Designing a minibinder against a DNA repair methyltransferase

A tyrosine lay at the heart of this binding site, where helices met loops on the target, methylated-DNA--protein-cysteine methyltransferase from Bacteroidota. The binder was a helical minibinder of 93 residues. Every structure and every effect on binding described here came from computation, and none was measured.

Target sequence: MQHIEQEFFIDSKFGKLLIGIKQNKIARISFNQPQNSLKGIKPKVVTSIENQLLEYFNGHRKDFQFEYYLNGTDFQKEVWEKLMEIPYGKTISYGKLAAQLGDVKKIRAVANAVGKNPIPILIPCHRVVGVKGALTGYVGGLAIKRQLIEIESNRQLGLF

Starting binder: SEEDKKKEEELKEEIRKGMEELNEIVPPENVHDTIFFTAVVSYLEYIEEDPKKNIEVLDEVEKDIQDLPEEIKKIMLEQIKLAKEILRMRIAR

Predicted starting complex, target first:
């Protein structure tokens, strides 16, 4: 079921990112997509995020300012918004995140929502780590997760 | 007891090693499944209350992973076994 209205490629240190737009808001970021010719001039919402990502990768930005469209259950949106509260340069365990969000009956829905994050990087699921800090599972692959954590752990004035 | 705490830490380390093994072999199309699985195991390890209910959650996860490729499912089943062992120790104390 398609809910994305327009898509645009942007450049990044991880190669091309595919940005999905709905109602002139950011709705999806995808890694490692085959590049296709996409028509149209990038709207301001896309060029704004492209510039913010550049600043983030260079170590000059710690937070993002963007409007987003989230497609999911109310609970999934609650989880994704909770992820946005994890500070730059910090990580928390999956166990701690899940404990903050629910009871035992909701653990499967919490886990599923984290894994279905539609807007990685901007919604910082890379800041959630596993048992004893293990880097496990990430929508863009572990190499990207590691690099994002390394960018954020360098606290000396934007060495990235 | 001190023996129980030591055994629990050994089981947690085995779980960590299994997670690393899983990530080495997971196909790109199954990355979401490993994120889901890791979140559940980490949550159940973190939560101290109601270990009997947490075992029931792991039984449901076992059903959810049945359609996954055999190589990652095998590792996940071993991780579930280890997590259940931790939970059973908590029930006994």
């Amino acid at each position: 079921m398609q809910h994305i209205e327009q898509e645009f490629f942007i450049d990044s240190k991880f190669g091309k990112l595919l940005i999905g737009i709905k109602q002139n808001k950011i709705a999806r970021i995808s890694f490692n997509q085959p590049q296709n010719s996409l028509k149209g001039i990038k709207p301001k919402v896309v060029t704004s995020i492209e510039n913010q990502l550049l600043e983030y990768f260079n170590g000059h930005r710690k937070d993002f300012q963007f409007e987003y469209y989230l497609n999911g259950t109310d609970f999934q949106k609650e989880v994704w918004e909770k992820l946005m509260e994890i500070p730059y340069g910090k990580t928390i365990s999956y166990g701690k995140l899940a404990a903050q969000l629910g009871d035992v009956k909701k653990i499967r829905a919490v886990a599923n929502a984290v894994g279905k994050n539609p807007i990685p990087i901007l919604i910082p699921c890379h800041r959630v780590v596993g048992v004893k800090g293990a880097l496990t599972g990430y929508v863009g692959g572990l190499a990207i997760k590691r690099q994002l954590i390394e960018i954020e752990s360098n606290r000396q004035l934007g060495l990235f | 007891s001190e023996e129980d705490k030591k055994k629990e830490e050994e089981l947690k380390e085995e779980i960590r090693k299994g997670m690393e093994e899983l990530n080495e072999i997971v196909p790109p199309e199954n990355v979401h499944d490993t994120i889901f699985f890791t979140a559940v195991v980490s949550y159940l390890e973190y939560i101290e209350e109601d270990p009997k209910k947490n075992i029931e959650v792991l039984d449901e996860v076992e059903k959810d992973i049945q359609d996954l490729p055999e190589e990652i499912k095998k590792i996940m089943l071993e991780q579930i076994k280890l997590a259940k062992e931790i939970l059973r120790m908590r029930i006994a104390r």

That tyrosine, the target's Tyr94, was initially covered by Ile35, Thr38, Ala39 and Ser42 of the binder's helix 2. Binder helix 1 lay by the target loop carrying Thr136, and helix 3 reached the target's Arg108. Each round made mutations in the parent sequence, meaning the best binder so far, and was judged against it.

Round 1. With valine 40 to tryptophan in helix 2, the predicted affinity of the binder for the target fell. Val40 had only grazed the target's Ile107 and Arg108. The variant could not be placed reliably on the target, so crowding by the large indole ring was no more than a plausible explanation. The parent sequence was kept.

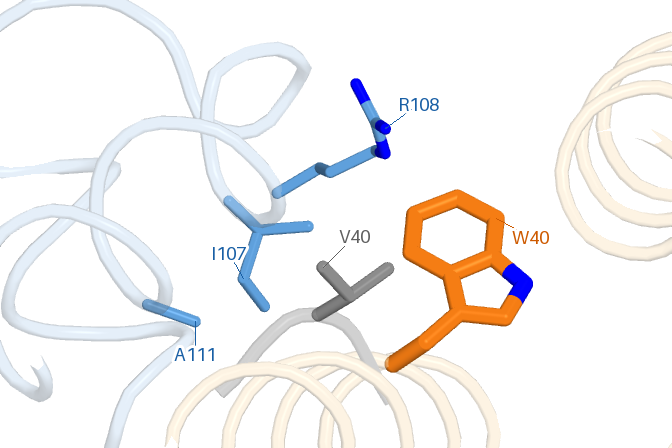
Valine 40 to tryptophan, with the old side chain in gray, the new one in orange, and target residues Ile107, Arg108 and Ala111 in blue. Here and below, any dashes link polar atoms that lie close in one sampled model; the description keeps to bonds found in a majority of the models.

Round 2. Serine 42 to aspartate in helix 2, together with lysine 53 to glutamate in helix 3, probably made little difference to predicted binding. Ser42 had rested against the target's Tyr94, while Lys53 had brushed its Val104 and Lys105. No dependable model of the complex emerged to show what the acidic replacements did, and the pair was not adopted.

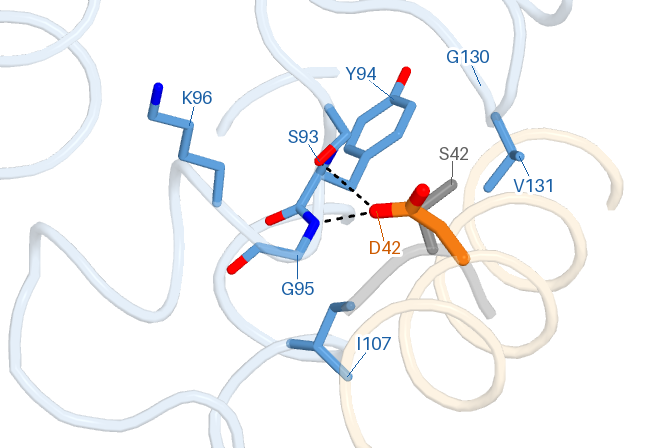
Serine 42 to aspartate, shown with target residues including Ser93, Tyr94, Gly95, Lys96 and Val131.

Round 3. The serine 42 to aspartate variant's modelled engagement with the target likely intensified. The binder shifted, and where Ser42 had touched the target's Tyr94, Asp42 lay against its Gly130 and Val131 and hydrogen bonded to the Val131 backbone. A carboxylate is a good acceptor for backbone NH groups, which may explain the gain. Binder Asn23 also gained a hydrogen bond to target Thr136. By comparison, the glutamate at position 53 seemed to have cancelled the benefit in round 2. Asp42 entered the parent sequence.

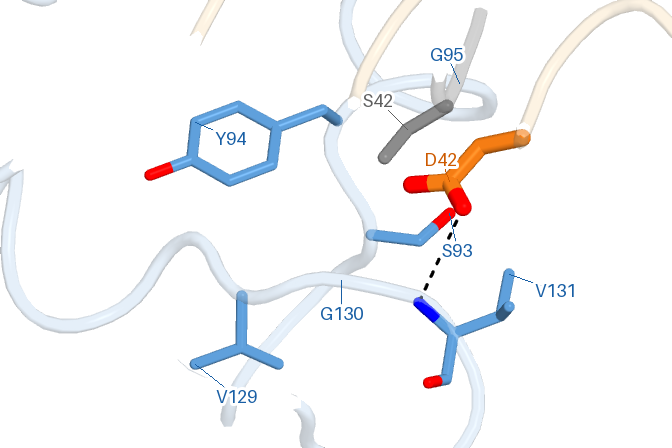
Serine 42 to aspartate, shown with target residues including Tyr94, Gly95, Gly130 and Val131.

Round 4. Note on histidine 32 to asparagine with aspartate 42 to serine, both in helix 2: predicted binding went down. His32 had contacted the target's Asn112, and Asp42 its Val131 backbone. The variant had no trustworthy placement. Giving up the aspartate was a likely cause in light of round 3, although the effect of Asn32 could not be separated. Both mutations were dropped.

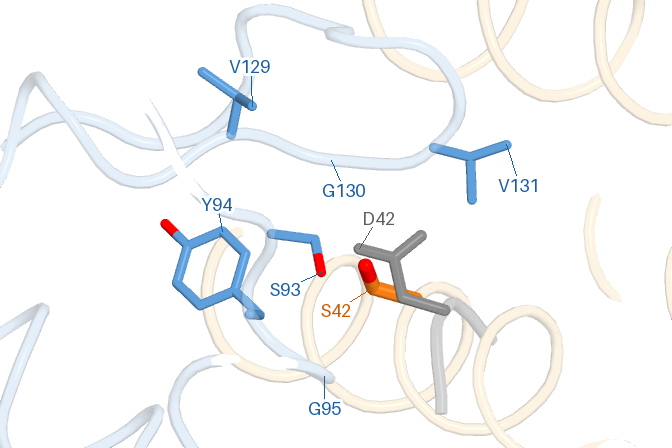
Aspartate 42 to serine, with target residues including Tyr94, Gly95, Gly130 and Val131.

Round 5. With asparagine 54 to leucine in helix 3, the computed affinity rose. Asn54 had made no lasting contact, whereas Leu54 settled against the target's Val104, presumably because a hydrocarbon side chain suits a valine better than a polar amide does. Elsewhere, binder Thr34 gained a hydrogen bond to the backbone of target Gly137. Leu54 was carried forward.

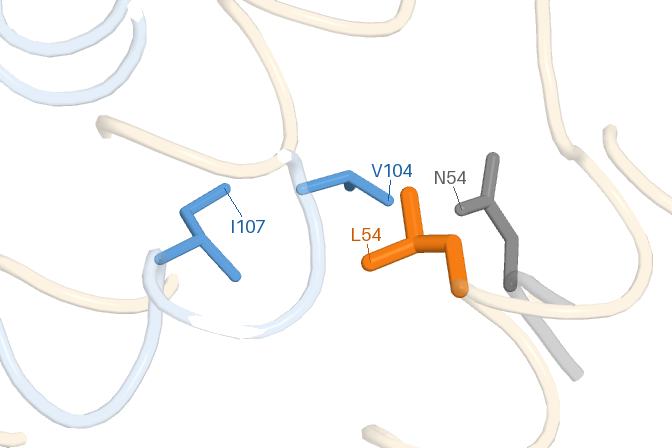
Asparagine 54 to leucine by target Val104 and Ile107, with the old binder laid onto the new pose.

Round 6. Tyrosine 46 to glutamate in helix 2, with valine 61 to glutamate in helix 3, probably improved predicted binding a great deal. Tyr46 had leaned on the target's Val131. Glu46 kept that contact and added a hydrogen bond to target Ser93 and a salt bridge with target Lys96. Val61 had simply touched the target's Arg108, but Glu61 formed a salt bridge with it, as did binder Asp33, while the backbone of binder His32 hydrogen bonded to it. Pairing acids with these positive charges seemed to account for the gain, though neither mutation was tested alone. Both joined the parent sequence.

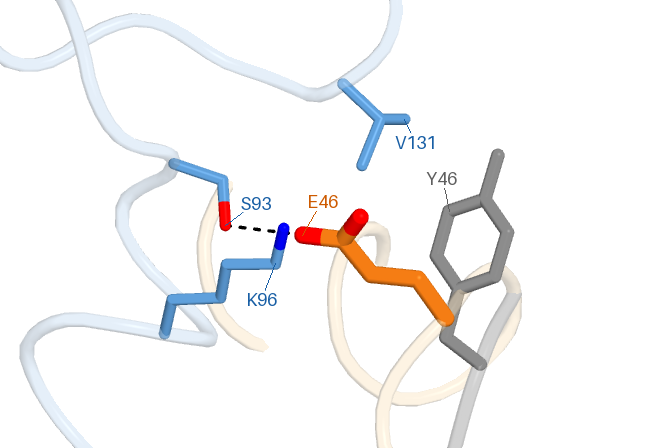
Tyrosine 46 to glutamate, with target Ser93, Lys96 and Val131.

Round 7. For the variant with asparagine 23 to methionine in helix 1, plus aspartate 33 to glutamate and isoleucine 35 to valine in helix 2, modelled engagement likely faded sharply. Met23 still touched the target's Thr136 and Leu142 but lacked the asparagine's hydrogen bonds to Thr136 and the Leu135 backbone. Glu33 lost the salt bridge with target Arg108 despite keeping its charge, and the shorter Val35 no longer reached target Gly137. Any of these losses could have mattered, and the parent sequence stood.

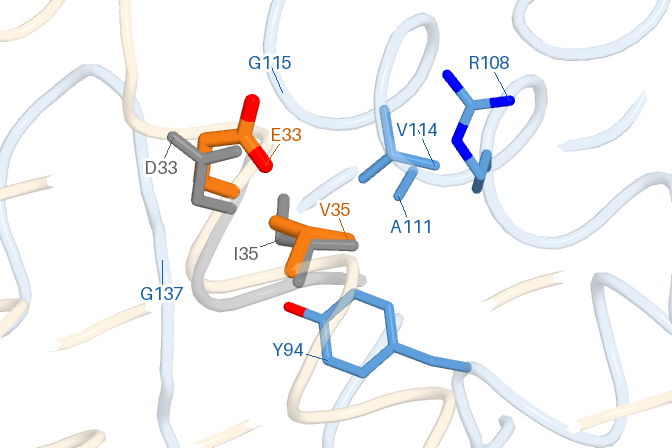
Isoleucine 35 to valine and aspartate 33 to glutamate, with target residues including Tyr94, Arg108, Val114 and Gly137.

Round 8. Note on arginine 16 to lysine in helix 1, alanine 39 to serine in helix 2 and glutamate 49 to aspartate in the following loop: computed binding went down steeply. Position 16 had no stable contact before or after, and position 49 stayed on the target's Val104. Ala39 had touched target Tyr94, whereas Ser39 touched Ile107. A hydroxyl may have been costly in those nonpolar surroundings, but it was not tested alone, and binder His32 and Asp33 also lost their bonds to target Arg108. None of the mutations was kept.

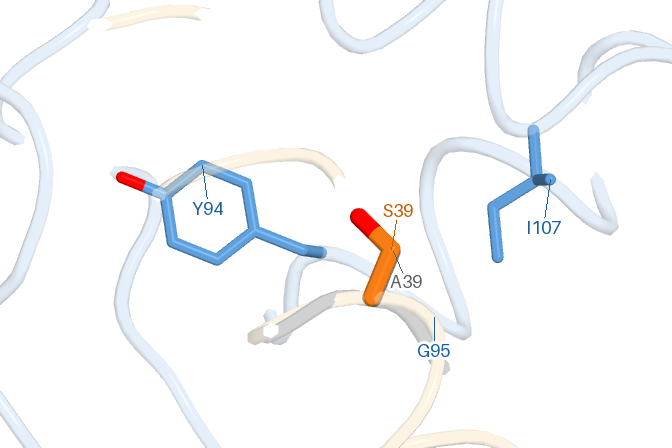
Alanine 39 to serine, with target Tyr94, Gly95 and Ile107.

Round 9. With lysine 63 to glutamate in helix 3, the predicted affinity stayed about where it was. Neither side chain held a contact with the target, which probably explained why reversing the charge mattered so little. Binder Thr38 lost its hydrogen bond to target Thr136 without evident cost. The parent sequence retained Lys63.

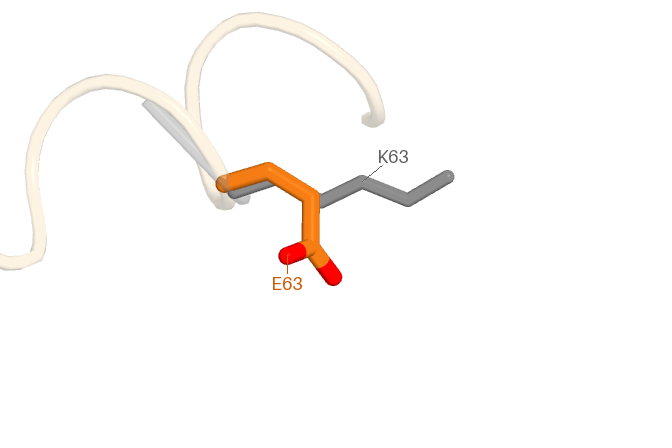
Lysine 63 to glutamate, with no target residue near enough to be drawn.

Round 10. Isoleucine 35 to valine with tyrosine 43 to phenylalanine, both in helix 2, probably impaired modelled binding severely. Val35 kept the isoleucine's target partners, Tyr94, Ala111, Val114 and Gly137. Phe43 likewise kept Gly95, Val104 and Ile107, and added Ala98. These contacts did not explain the drop, although polar links elsewhere to the target's Arg108 and Thr136 were lost. Val35 had also appeared in round 7, which made it a suspect without isolating it. The pair was discarded.

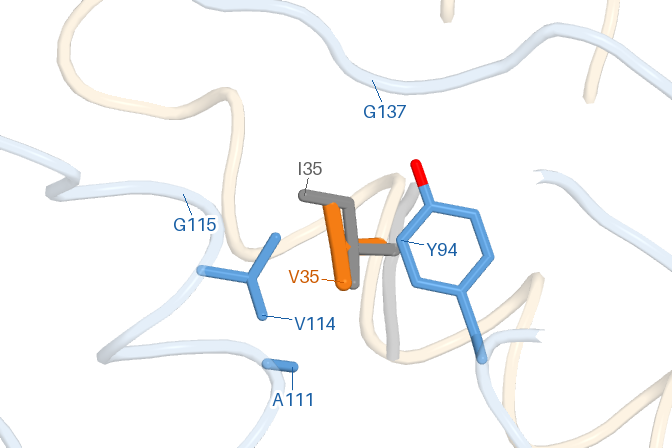
Isoleucine 35 to valine, with target Tyr94, Ala111, Val114, Gly115 and Gly137.

Round 11. The threonine 34 to valine variant's predicted engagement likely remained steady. In helix 2, Thr34 had hydrogen bonded to the target's Thr136 and to its Gly137 backbone. Valine, similar in shape but without the hydroxyl, only skimmed them. Those bonds therefore appeared dispensable, perhaps helped by binder Asn23 moving a hydrogen bond from Thr136 to the Gly137 backbone. The parent sequence was unchanged.

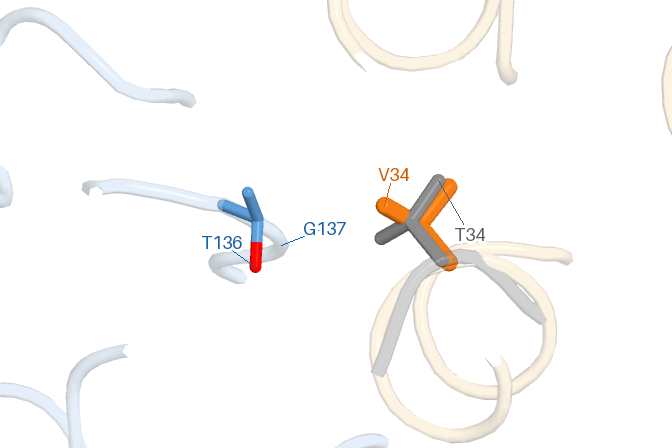
Threonine 34 to valine, with target Thr136 and Gly137.

Round 12. Note on methionine 19 to isoleucine in helix 1, with threonine 34 to valine and alanine 39 to isoleucine in helix 2: predicted binding went up. Ile19 rested on the target's Thr136, which Met19 had hardly reached, and Val34 exchanged the threonine's hydrogen bonds for packing against target Gly137. Where Ala39 had met only Tyr94, Ile39 reached across the target's Tyr94, Ala98, Ile107, Val110 and Ala111. Filling this hydrophobic hollow was an appealing explanation, since Val34 alone had been neutral, but Ile19 or the combination could have contributed. All three were carried forward.

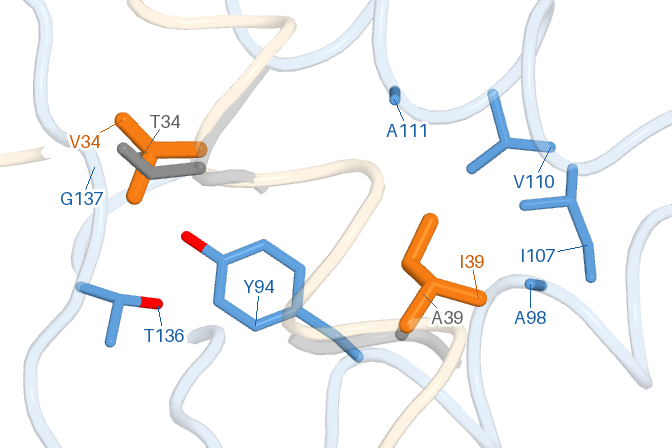
Alanine 39 to isoleucine and threonine 34 to valine, with target residues including Tyr94, Ile107, Val110 and Gly137.

Round 13. With aspartate 33 to lysine in helix 2, the computed affinity fell a long way. Asp33 no longer had a persistent target contact in this parent sequence, and Lys33 made none, so direct contacts offered no explanation. One inference was that a positive charge was repelled by the target's nearby Arg108. Binder Ile19 and Val34 also came away from the target's Thr136 and Gly137. Asp33 stayed.

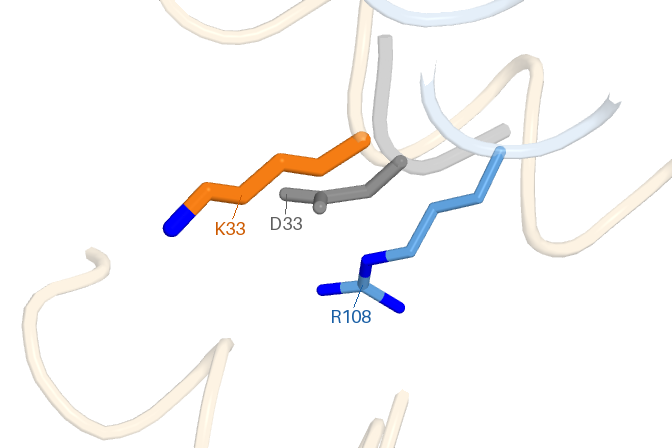
Aspartate 33 to lysine, with target Arg108.

Round 14. Aspartate 42 to isoleucine in helix 2 probably impaired predicted binding greatly. By this stage, Asp42 was hydrogen bonded to the backbone of the target's Tyr94, Gly95 and Val131. Ile42 held no stable contact, and the binder shifted. A branched hydrocarbon cannot satisfy polar backbone groups, so the mutation seemed to have removed an anchor. The aspartate was retained.

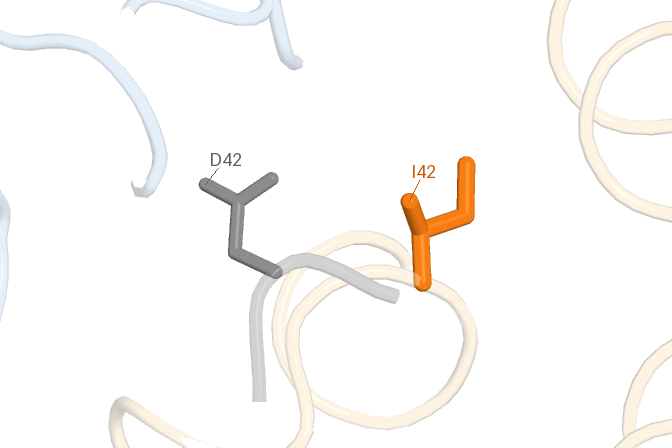
Aspartate 42 to isoleucine, with the old binder laid onto the new pose and no target residue near enough to be drawn.

Round 15. For the variant with isoleucine 39 to tryptophan and aspartate 42 to leucine in helix 2, plus glutamate 49 to tyrosine in the loop, modelled engagement likely faded drastically. Ile39 had occupied the hollow beside the target's Tyr94, Asp42 had bonded to the target backbone, and Glu49 had touched target Val104. The new complex was too uncertain to yield contacts. Leucine probably shared the drawback of isoleucine at position 42, and tryptophan may have been too large for the hollow, but the effects could not be separated. The parent sequence stood.

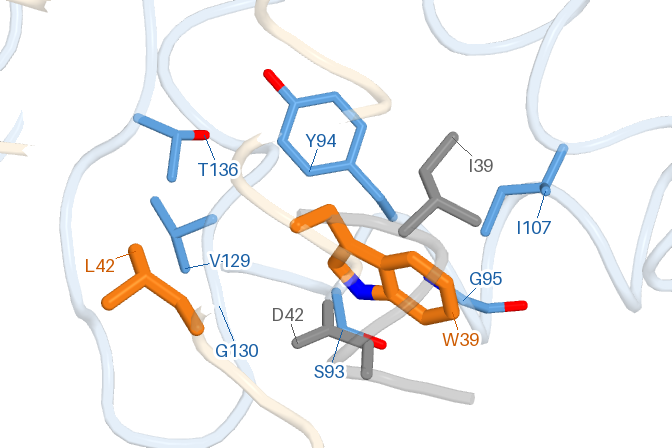
Isoleucine 39 to tryptophan and aspartate 42 to leucine, with target residues including Tyr94, Gly95, Ile107 and Gly130.

Round 16. Note on threonine 38 to leucine and glutamate 46 to phenylalanine in helix 2, with valine 57 to glutamate in helix 3: expected binding went down heavily. The binder shifted. Leu38 still touched the target's Thr136 but lost the threonine's hydrogen bond to it and the contact with target Tyr94. Phe46 spread over several target residues, including Val104 and Ile107, yet gave up the Ser93 hydrogen bond and Lys96 salt bridge. Glu57 lost the valine's contact with target Val104. Each mutation plausibly spoiled a chemical match, and none was adopted.

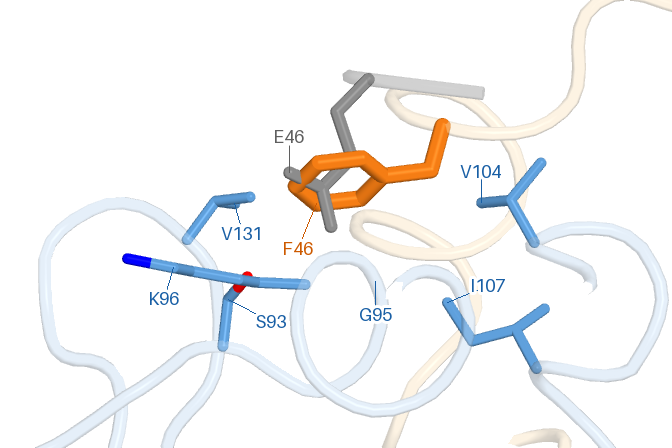
Glutamate 46 to phenylalanine, with target residues including Ser93, Lys96, Val104 and Val131, and the old binder laid onto the new pose.

The best design overall was the one from round 12. It carried Ile19, Val34, Ile39, Asp42, Glu46, Leu54 and Glu61, had a confidently modelled interface, and was predicted to bind far better than the starting binder.

Final binder: SEEDKKKEEELKEEIRKGIEELNEIVPPENVHDVIFFTIVVDYLEEIEEDPKKLIEVLDEEEKDIQDLPEEIKKIMLEQIKLAKEILRMRIAR

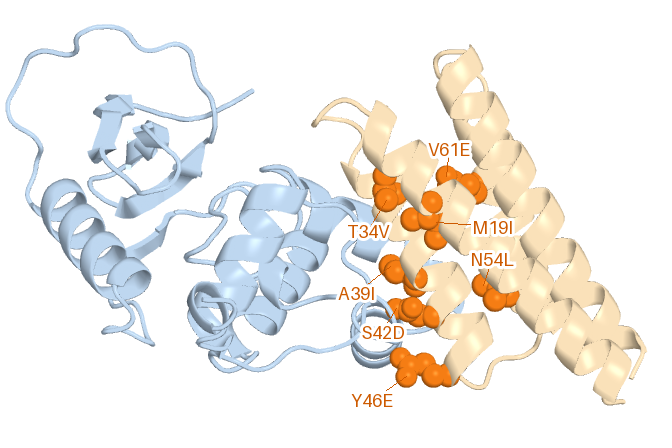
The whole final complex, with the target in pale blue, the binder in pale orange, and the side chains that differ from the start as orange spheres.

The predictions favored a binder whose helix 2 carried most of the interface, with a nonpolar centre around the target's Tyr94. Isoleucine suited binder positions 35 and 39, supported by Thr38 and Tyr43. Variants with valine at 35, or serine or tryptophan at 39, fared badly, though always alongside other mutations. Near the target's Val104, the predictions leaned toward nonpolar side chains at binder positions 54 and 57, although the Leu54 contact did not persist in the final model.

Around that centre, they favored acids on the binder: aspartate at 42 for the backbone of target Tyr94, Gly95 and Val131, glutamate at 46 for target Ser93 and Lys96, and glutamate at 61 for target Arg108. Of these, Asp42 had the clearest support from single mutations. Along the target's Thr136 loop, the best design used binder Ile19 for packing and Asn23 for hydrogen bonding, while position 34 tolerated either threonine or valine. The predictions argued against a hydrophobic residue at binder position 42, against lysine at 33, and, less conclusively, against trading the polar bonds at 23, 38 or 46 for nonpolar bulk.